A tyrosine on a loop is the landmark of this site, which otherwise consists largely of helices bearing both nonpolar and charged side chains. The target is a HemN C-terminal domain-containing protein from Crenobacter, and the binder is a helical miniprotein of 80 residues.

Target sequence: MPYFVDTLIAGQQRPDEATRLRRQKFTLALLEALDECAVHGMPATLFINACTPYGLRPPDAERFLAELTGQGLIAACEGTLKITLAGQHQRAQLAAHLS

Starting binder: MSEEEERREEREDRRLERFLERIFERFSDERTRRLARILGVSIFRLLRRIDRVFDNDDDEIEDIAEDIVLYYILNNMKSS

In silico complex, binder last:
Amino acid sequence: MPYFVDTLIAGQQRPDEATRLRRQKFTLALLEALDECAVHGMPATLFINACTPYGLRPPDAERFLAELTGQGLIAACEGTLKITLAGQHQRAQLAAHLS
Amino acid sequence: MSEEEERREEREDRRLERFLERIFERFSDERTRRLARILGVSIFRLLRRIDRVFDNDDDEIEDIAEDIVLYYILNNMKSS
């Protein structure tokens, strides 16, 4: 079932509310995890490997990370992910919205 | 904080502590143990957060987390 991929990588014209909500929850999960390890950051391979048991294949997980990087919410340096200041603002907004 | 929330947090803390002891015993070198602990906390909590996104309560995330940490450390400890 590729619904997890559809949730994160929206190639469809009109994703439904459930898909948008799932993506927001997943985005919040990553941003909170990066906030918790802000000193060291998180190797991108740890995140990619964590996604695999849930059906998100490595190329799709990489695309998700690239989208968040393009939005300025995270930064990648030498394979390590770190949350940005804009990412911290988005984390707080998502946490309040999804609470 | 409610009594139920406090008890839930205590259970999760004990679960994380048991997982970290399991990881810690896989290595004897102090520098490697510190890295394994940092990575172990990060990956365990990430997997717990992903579980909640899918409304899943997987009792075996410790096995997944351990495999990911061991794989990372073993592949990053080899040098040419």

All structures here are modelled, so every effect on binding is a prediction and not a measurement. The binder meets the target through its second and third helices. Each mutant is made from, and compared with, the best design so far, called the parent.

With Val53→Ile, would the binder hold the target more firmly?

Prediction: No, about as firmly as before, and the parent stays. On helix 2, valine touches target Arg22 and Lys25, while the longer isoleucine touches Lys25 and Phe26, apparently an even trade.

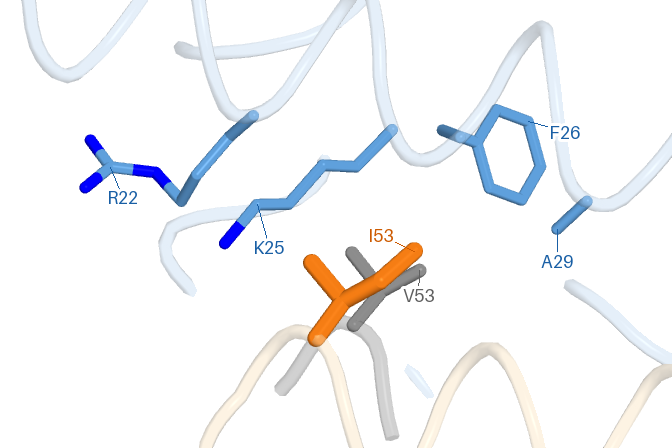
Val53→Ile beside target Arg22, Lys25 and Phe26, with the old side chain gray, the new one orange and target residues blue. Dashes in these pictures mark polar contacts in a single prediction; the description keeps to bonds found in a majority of the models.

How would Tyr72→Phe change the binder's engagement with the target?

Prediction: It weakens engagement. Without its hydroxyl, this helix 3 ring still meets target Pro43 and adds target Thr45 and Leu46, but binder Leu39 loses Pro43. Extra contacts at the mutated position need not improve the whole interface.

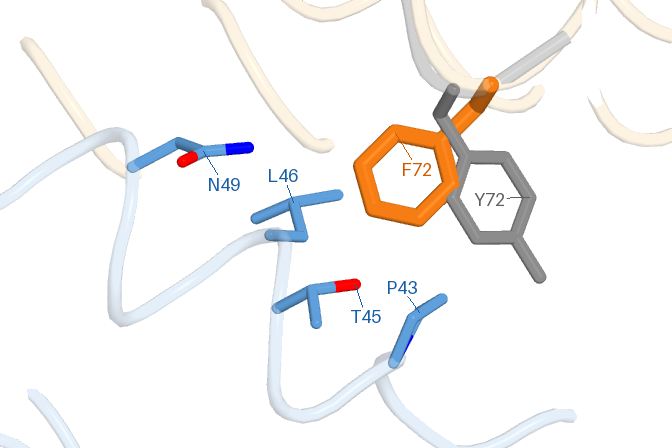
Tyr72→Phe beside target Pro43, Thr45 and Leu46.

Is the mutant with Leu39→Trp, Ile50→Gln and Ile61→Val a stronger binder than the parent?

Prediction: No, much weaker. Tryptophan keeps leucine's contacts with target Pro43 and Leu46 and adds a hydrogen bond to the Gly41 backbone. Binder position 61 only grazes the landmark, target Tyr54, either way. Glutamine puts a polar amide where isoleucine lay against target Phe26 and Tyr54, a plausible cost, though the mutations are not separated here.

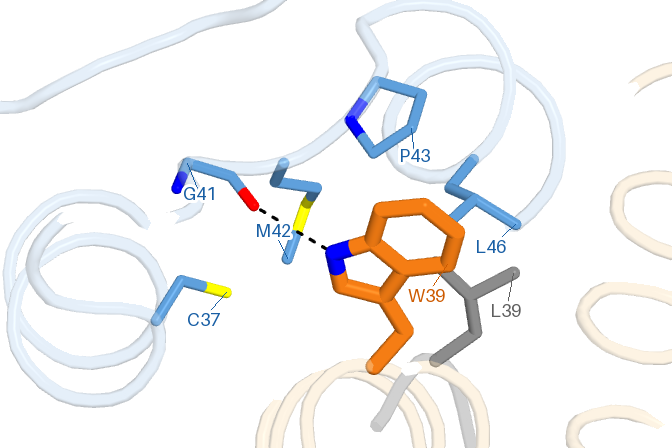
Leu39→Trp beside target Gly41, Pro43 and Leu46.

Arg45→Lys, Leu47→Asn and Asp51→Glu together: good idea or bad idea for binding?

Prediction: Bad idea; binding drops sharply, and no reliable bound arrangement emerges. In the parent, Arg45 skims target Glu36, Leu47 rests on target Ala50, and Asp51 hydrogen-bonds to target Tyr54. Making the leucine polar may spoil a nonpolar contact, but any of the changes could contribute.

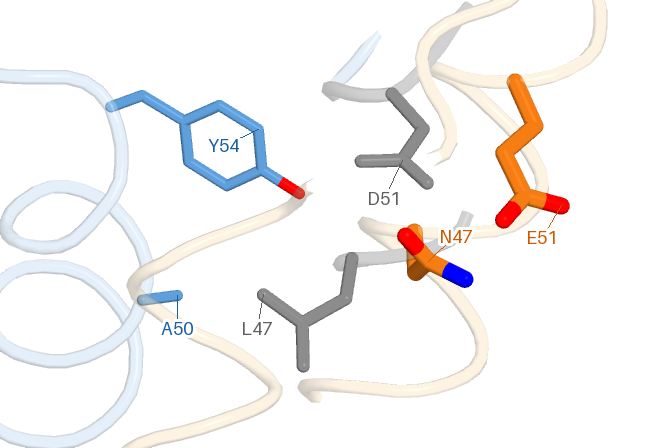
Leu47→Asn and Asp51→Glu, laid onto the parent's pose, beside target Ala50 and Tyr54.

Does Arg45→Tyr make the binder–target association less stable?

Prediction: Yes, it becomes less stable. Both side chains only brush target Glu36, but tyrosine removes a positive charge near that acid, which may matter even at a distance. Elsewhere, binder Leu46 loses target Ala50, and binder Phe54 loses target Phe4.

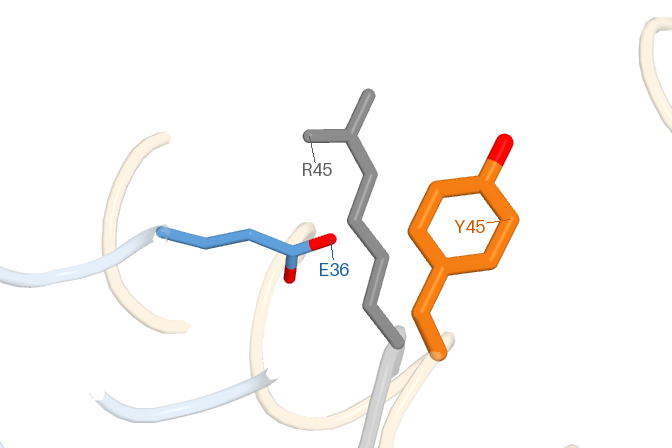
Arg45→Tyr beside target Glu36.

Is the combination of Val41→Thr, Val53→Ile and Phe54→Trp a gain or a loss for binding?

Prediction: A gain, and this mutant becomes the parent. Binder position 41 has no lasting target contact in either form, and Ile53 adds target Phe26 to Arg22 and Lys25. Tryptophan gives up target Tyr54, keeps Phe4 and Arg22, and reaches Tyr3 and Thr7. Its broader ring is a likely contributor, since Val53→Ile alone changes little, but the credit belongs to the set.

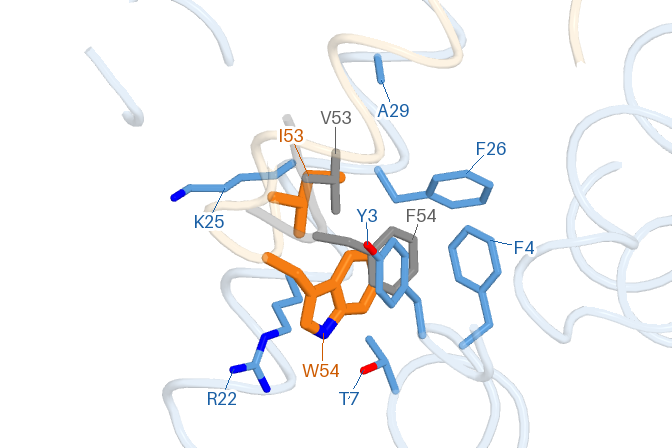
Phe54→Trp and Val53→Ile beside target Tyr3, Phe4, Thr7, Arg22 and Phe26.

With Ile38→Val, Ser42→Tyr and Leu47→Glu, would the binder grip more firmly?

Prediction: No, far less firmly, with no trustworthy placement on the target. The parent's Ile38 touches target Cys37 and His40, its Ser42 hydrogen-bonds to the backbone of target Ala33, and its Leu47 covers target Ala50 and Tyr54. Tyrosine may be too bulky so near the target's backbone, and glutamate may bury a charge.

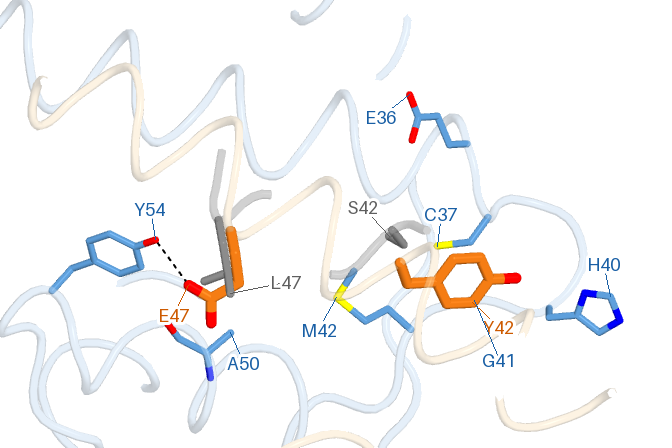
Ser42→Tyr and Leu47→Glu beside target Glu36, Cys37, Ala50 and Tyr54.

What would Trp54→Ile do to engagement with the target?

Prediction: It weakens engagement. Isoleucine keeps target Phe4 and picks up Tyr54, but lets go of Tyr3, Thr7 and Arg22. A broad, flat ring seems to span this end of the site better than a short, branched side chain.

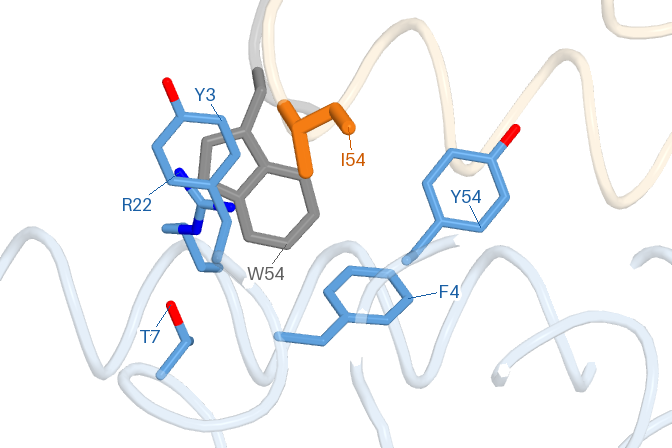
Trp54→Ile beside target Tyr3, Phe4, Thr7, Arg22 and Tyr54.

Is the Leu35→Phe mutant a stronger binder than the parent?

Prediction: No, much weaker. Leucine, on helix 2, leans on target His40, whereas phenylalanine finds no steady partner, and binder Ile50 also loses target Phe4. The rigid ring may fit poorly, though these changes hardly explain so large a drop.

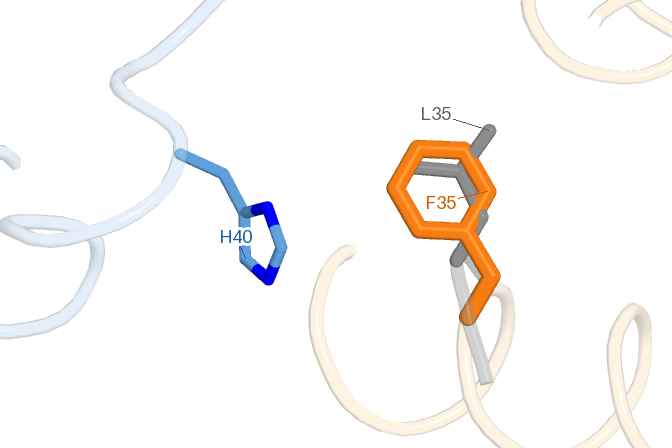
Leu35→Phe beside target His40.

Leu47→Gly: good idea or bad idea for binding?

Prediction: Bad idea; binding falls steeply. Leucine lies against target Ala50 and Tyr54, while glycine scarcely reaches the tyrosine. Binder Ile61 gains contact with that ring, but binder Ile68 loses target Ala50. Glycine probably leaves a gap in the packing, and its flexibility may also loosen helix 2.

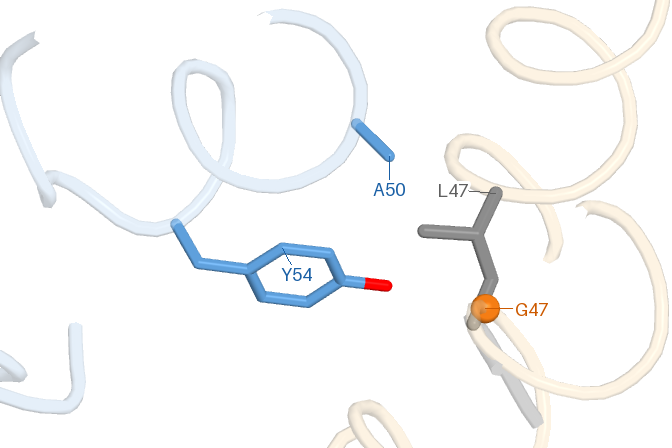
Leu47→Gly beside target Ala50 and Tyr54.

Does Leu39→Trp on its own make the association less stable?

Prediction: No, it becomes more stable, and this mutant is the new parent. Tryptophan retains the contacts with target Pro43 and Leu46, and its ring NH can donate a hydrogen bond to the backbone of target Gly41, which leucine cannot. Nearby, binder Ser42 trades its hydrogen bond to target Ala33 for simple contact. The earlier loss in a mutant containing Trp39 thus probably stems from its companions, especially Ile50→Gln, although the parent differs.

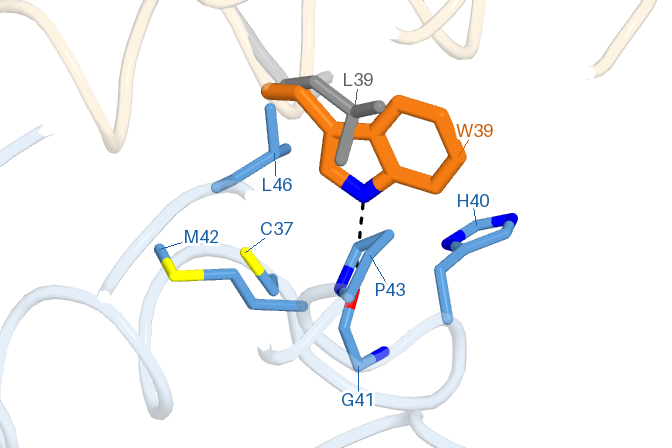
Leu39→Trp beside target Gly41, Met42, Pro43 and Leu46.

Would you call Trp39→Val, Arg49→Asn and Asp51→His together a gain or a loss?

Prediction: A loss. Valine still touches target Pro43 and Leu46 but cannot bond to Gly41. Asparagine hydrogen-bonds to the backbone of target Ala29 while forfeiting arginine's salt bridges to Glu32 and Glu36. Histidine gains packing and a hydrogen bond at target Tyr54, which aspartate hardly touches in this parent. The new bonds apparently fail to repay those surrendered.

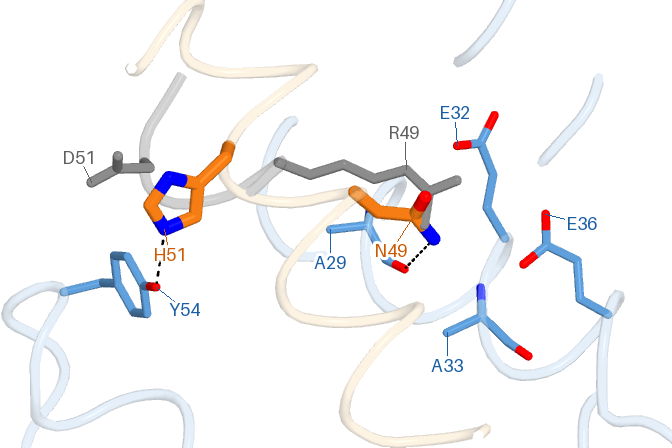
Arg49→Asn and Asp51→His beside target Ala29, Glu32, Glu36 and Tyr54.

Given Leu35→Glu, Ile50→Glu and Ile53→Ala, would the binder hold on more firmly?

Prediction: No, far less firmly, and no convincing complex forms. In the parent, Leu35 meets target His40, and both isoleucines meet target Phe26. Placing charges at nonpolar contacts while shrinking a neighbor probably undermines the packing, though the individual costs are unknown.

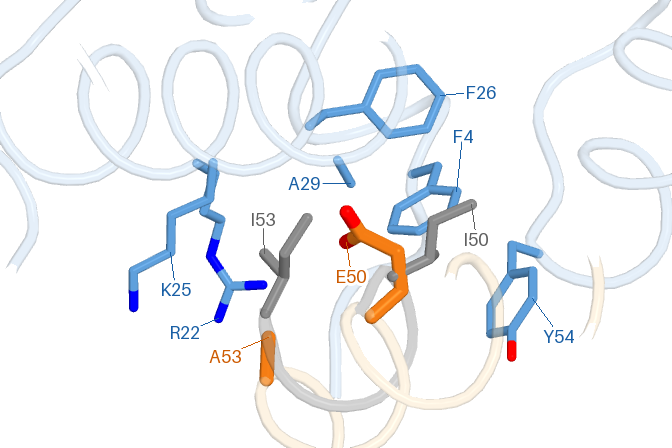
Ile50→Glu and Ile53→Ala beside target Arg22, Lys25, Phe26 and Tyr54.

How would Arg45→Asn, Leu46→Tyr and Ile53→Trp change engagement?

Prediction: They weaken it greatly. Asparagine drops the salt bridge that Arg45 makes to target Glu36 in this parent. Tyrosine keeps target Ala29 and Phe47, leaves Ala33, and adds Phe26, Leu30 and Ala50. Binder positions 53 and 54 both lose target Arg22. The larger rings may crowd the interface, and the tyrosine's hydroxyl may be poorly suited to its nonpolar surroundings.

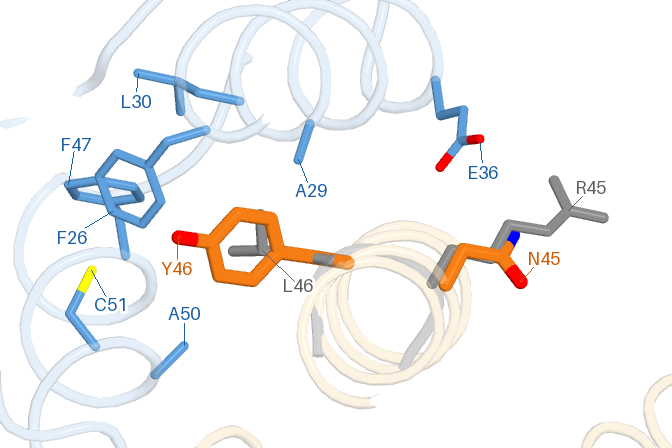
Leu46→Tyr and Arg45→Asn beside target Phe26, Leu30, Glu36 and Phe47.

Does the mutant with Ile38→Val, Leu46→Val and Asp51→Glu bind more strongly than the parent?

Prediction: No, far more weakly, and its position on the target is uncertain. The parent's Ile38 meets target Cys37 and His40, its Leu46 sits against target Ala29, Ala33 and Phe47, and its Asp51 grazes target Tyr54. Valines are shorter and may underfill these spaces, and valine also suits a helix less well than leucine.

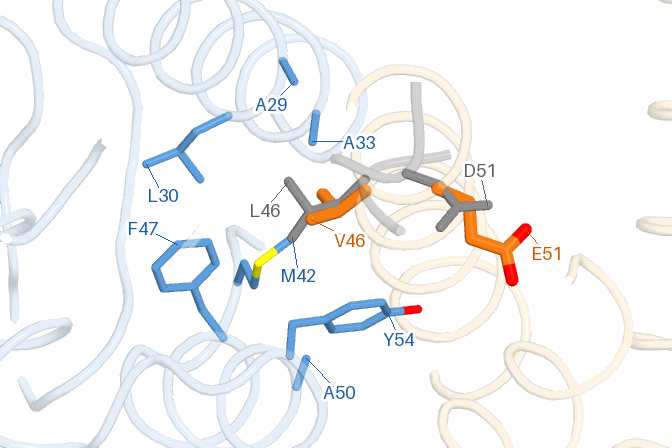
Leu46→Val and Asp51→Glu beside target Ala29, Ala33, Phe47 and Tyr54.

Leu16→Asn, Ser42→Ala and Arg45→Phe: a good or a bad move for binding?

Prediction: A bad move; binding drops. Binder position 16, on helix 1, has no steady target contact, and position 42 touches target Ala33 either way. Phenylalanine cannot keep arginine's salt bridge to target Glu36, and binder Arg49 loses its bridge to the same acid. Lost charge pairing is a plausible cause, though asparagine could also disturb the binder's fold.

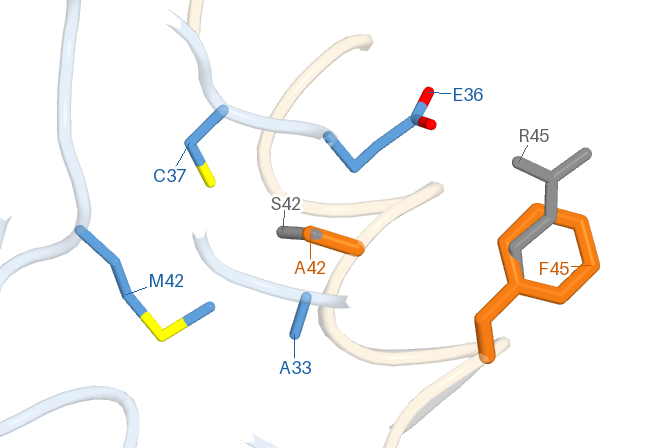
Ser42→Ala and Arg45→Phe beside target Ala33, Glu36 and Cys37.

Does Ser42→Ala alone make the association less stable?

Prediction: No, stability is about the same, and the parent stays. Alanine keeps target Ala33 and adds Glu36. Binder Asp51 gains a hydrogen bond to target Tyr54, while binder Arg49 again loses its bridge to target Glu36. This points to Arg45→Phe or Leu16→Asn as the source of the preceding loss.

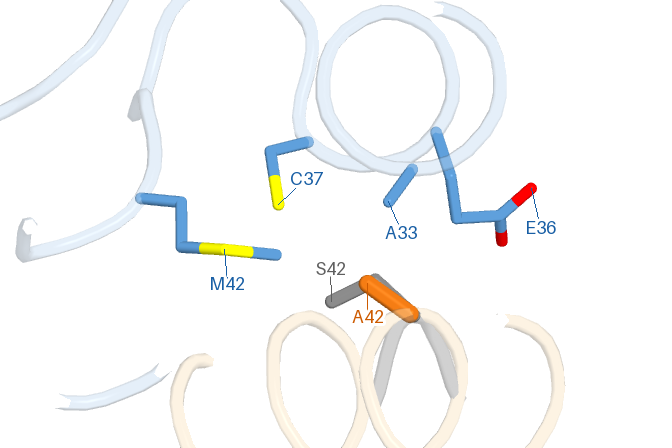
Ser42→Ala beside target Ala33 and Glu36.

Is Glu62→Ile a gain or a loss for binding?

Prediction: A loss. The glutamate, on helix 3, has no lasting target contact, and isoleucine only skims target Tyr54. Despite some new contacts along helix 2, binder Trp39 and Ile68 both lose target Leu46, and Ile68 also loses target Ala50. The effect may be indirect, through a shift in how helix 3 sits.

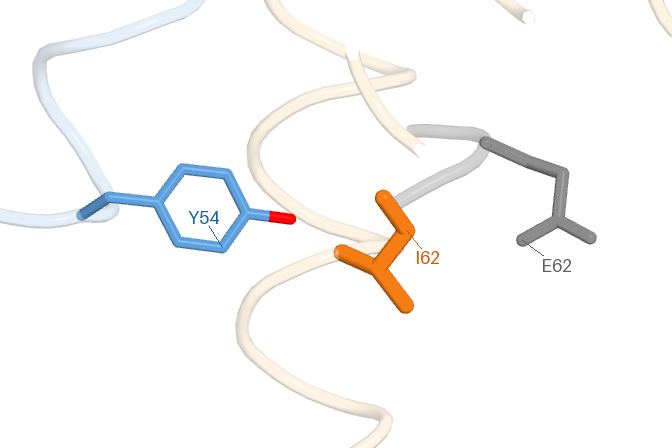
Glu62→Ile beside target Tyr54, with the parent laid onto the mutant's pose.

The best design overall carries Leu39→Trp, Val41→Thr, Val53→Ile and Phe54→Trp. It is predicted to bind far better than the starting binder, and its interface is modelled with confidence.

Final binder: MSEEEERREEREDRRLERFLERIFERFSDERTRRLARIWGTSIFRLLRRIDRIWDNDDDEIEDIAEDIVLYYILNNMKSS

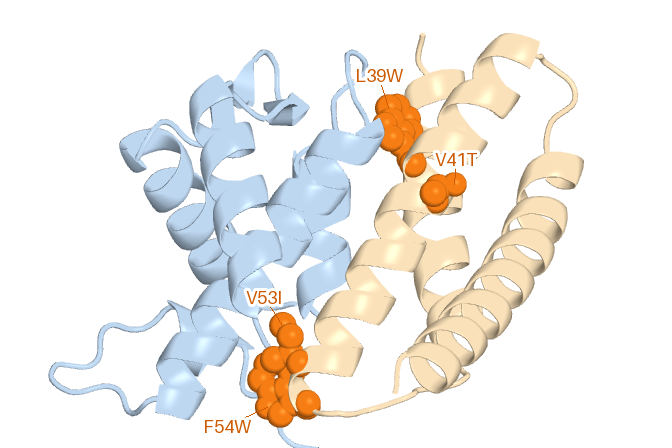
The whole final complex, with the target pale blue, the binder pale orange and the side chains that differ from the start as orange spheres.

For this target, the predictions favor a closely fitted nonpolar face on binder helix 2. Leu35 and Ile38 meet target His40, Leu46 fits against target Ala29, Ala33 and Phe47, and Leu47 covers target Ala50 and Tyr54. Binder Ile50 and Ile53 lie on target Phe26, with valine doing about as well at position 53 in the starting binder. From helix 3, Ile68 and Tyr72 add support around target Leu46.

They also favor tryptophan at binder position 39, where it can both pack and bond to the backbone of target Gly41, and a large aromatic ring at position 54, against target Phe4 and Arg22. Arginines at binder positions 45 and 49 complement the acidic patch of target Glu32 and Glu36, and binder position 42 accepts a small residue, serine or alanine.

Single changes predicted to hurt are phenylalanine at binder position 35 or 72, tyrosine at 45, glycine at 47, and isoleucine at 54 or 62. With less certainty, because the mutations come in groups, the predictions also argue against polar or charged residues at 47 and 50, bulk at 42, and either enlarging or shrinking the leucine at 46.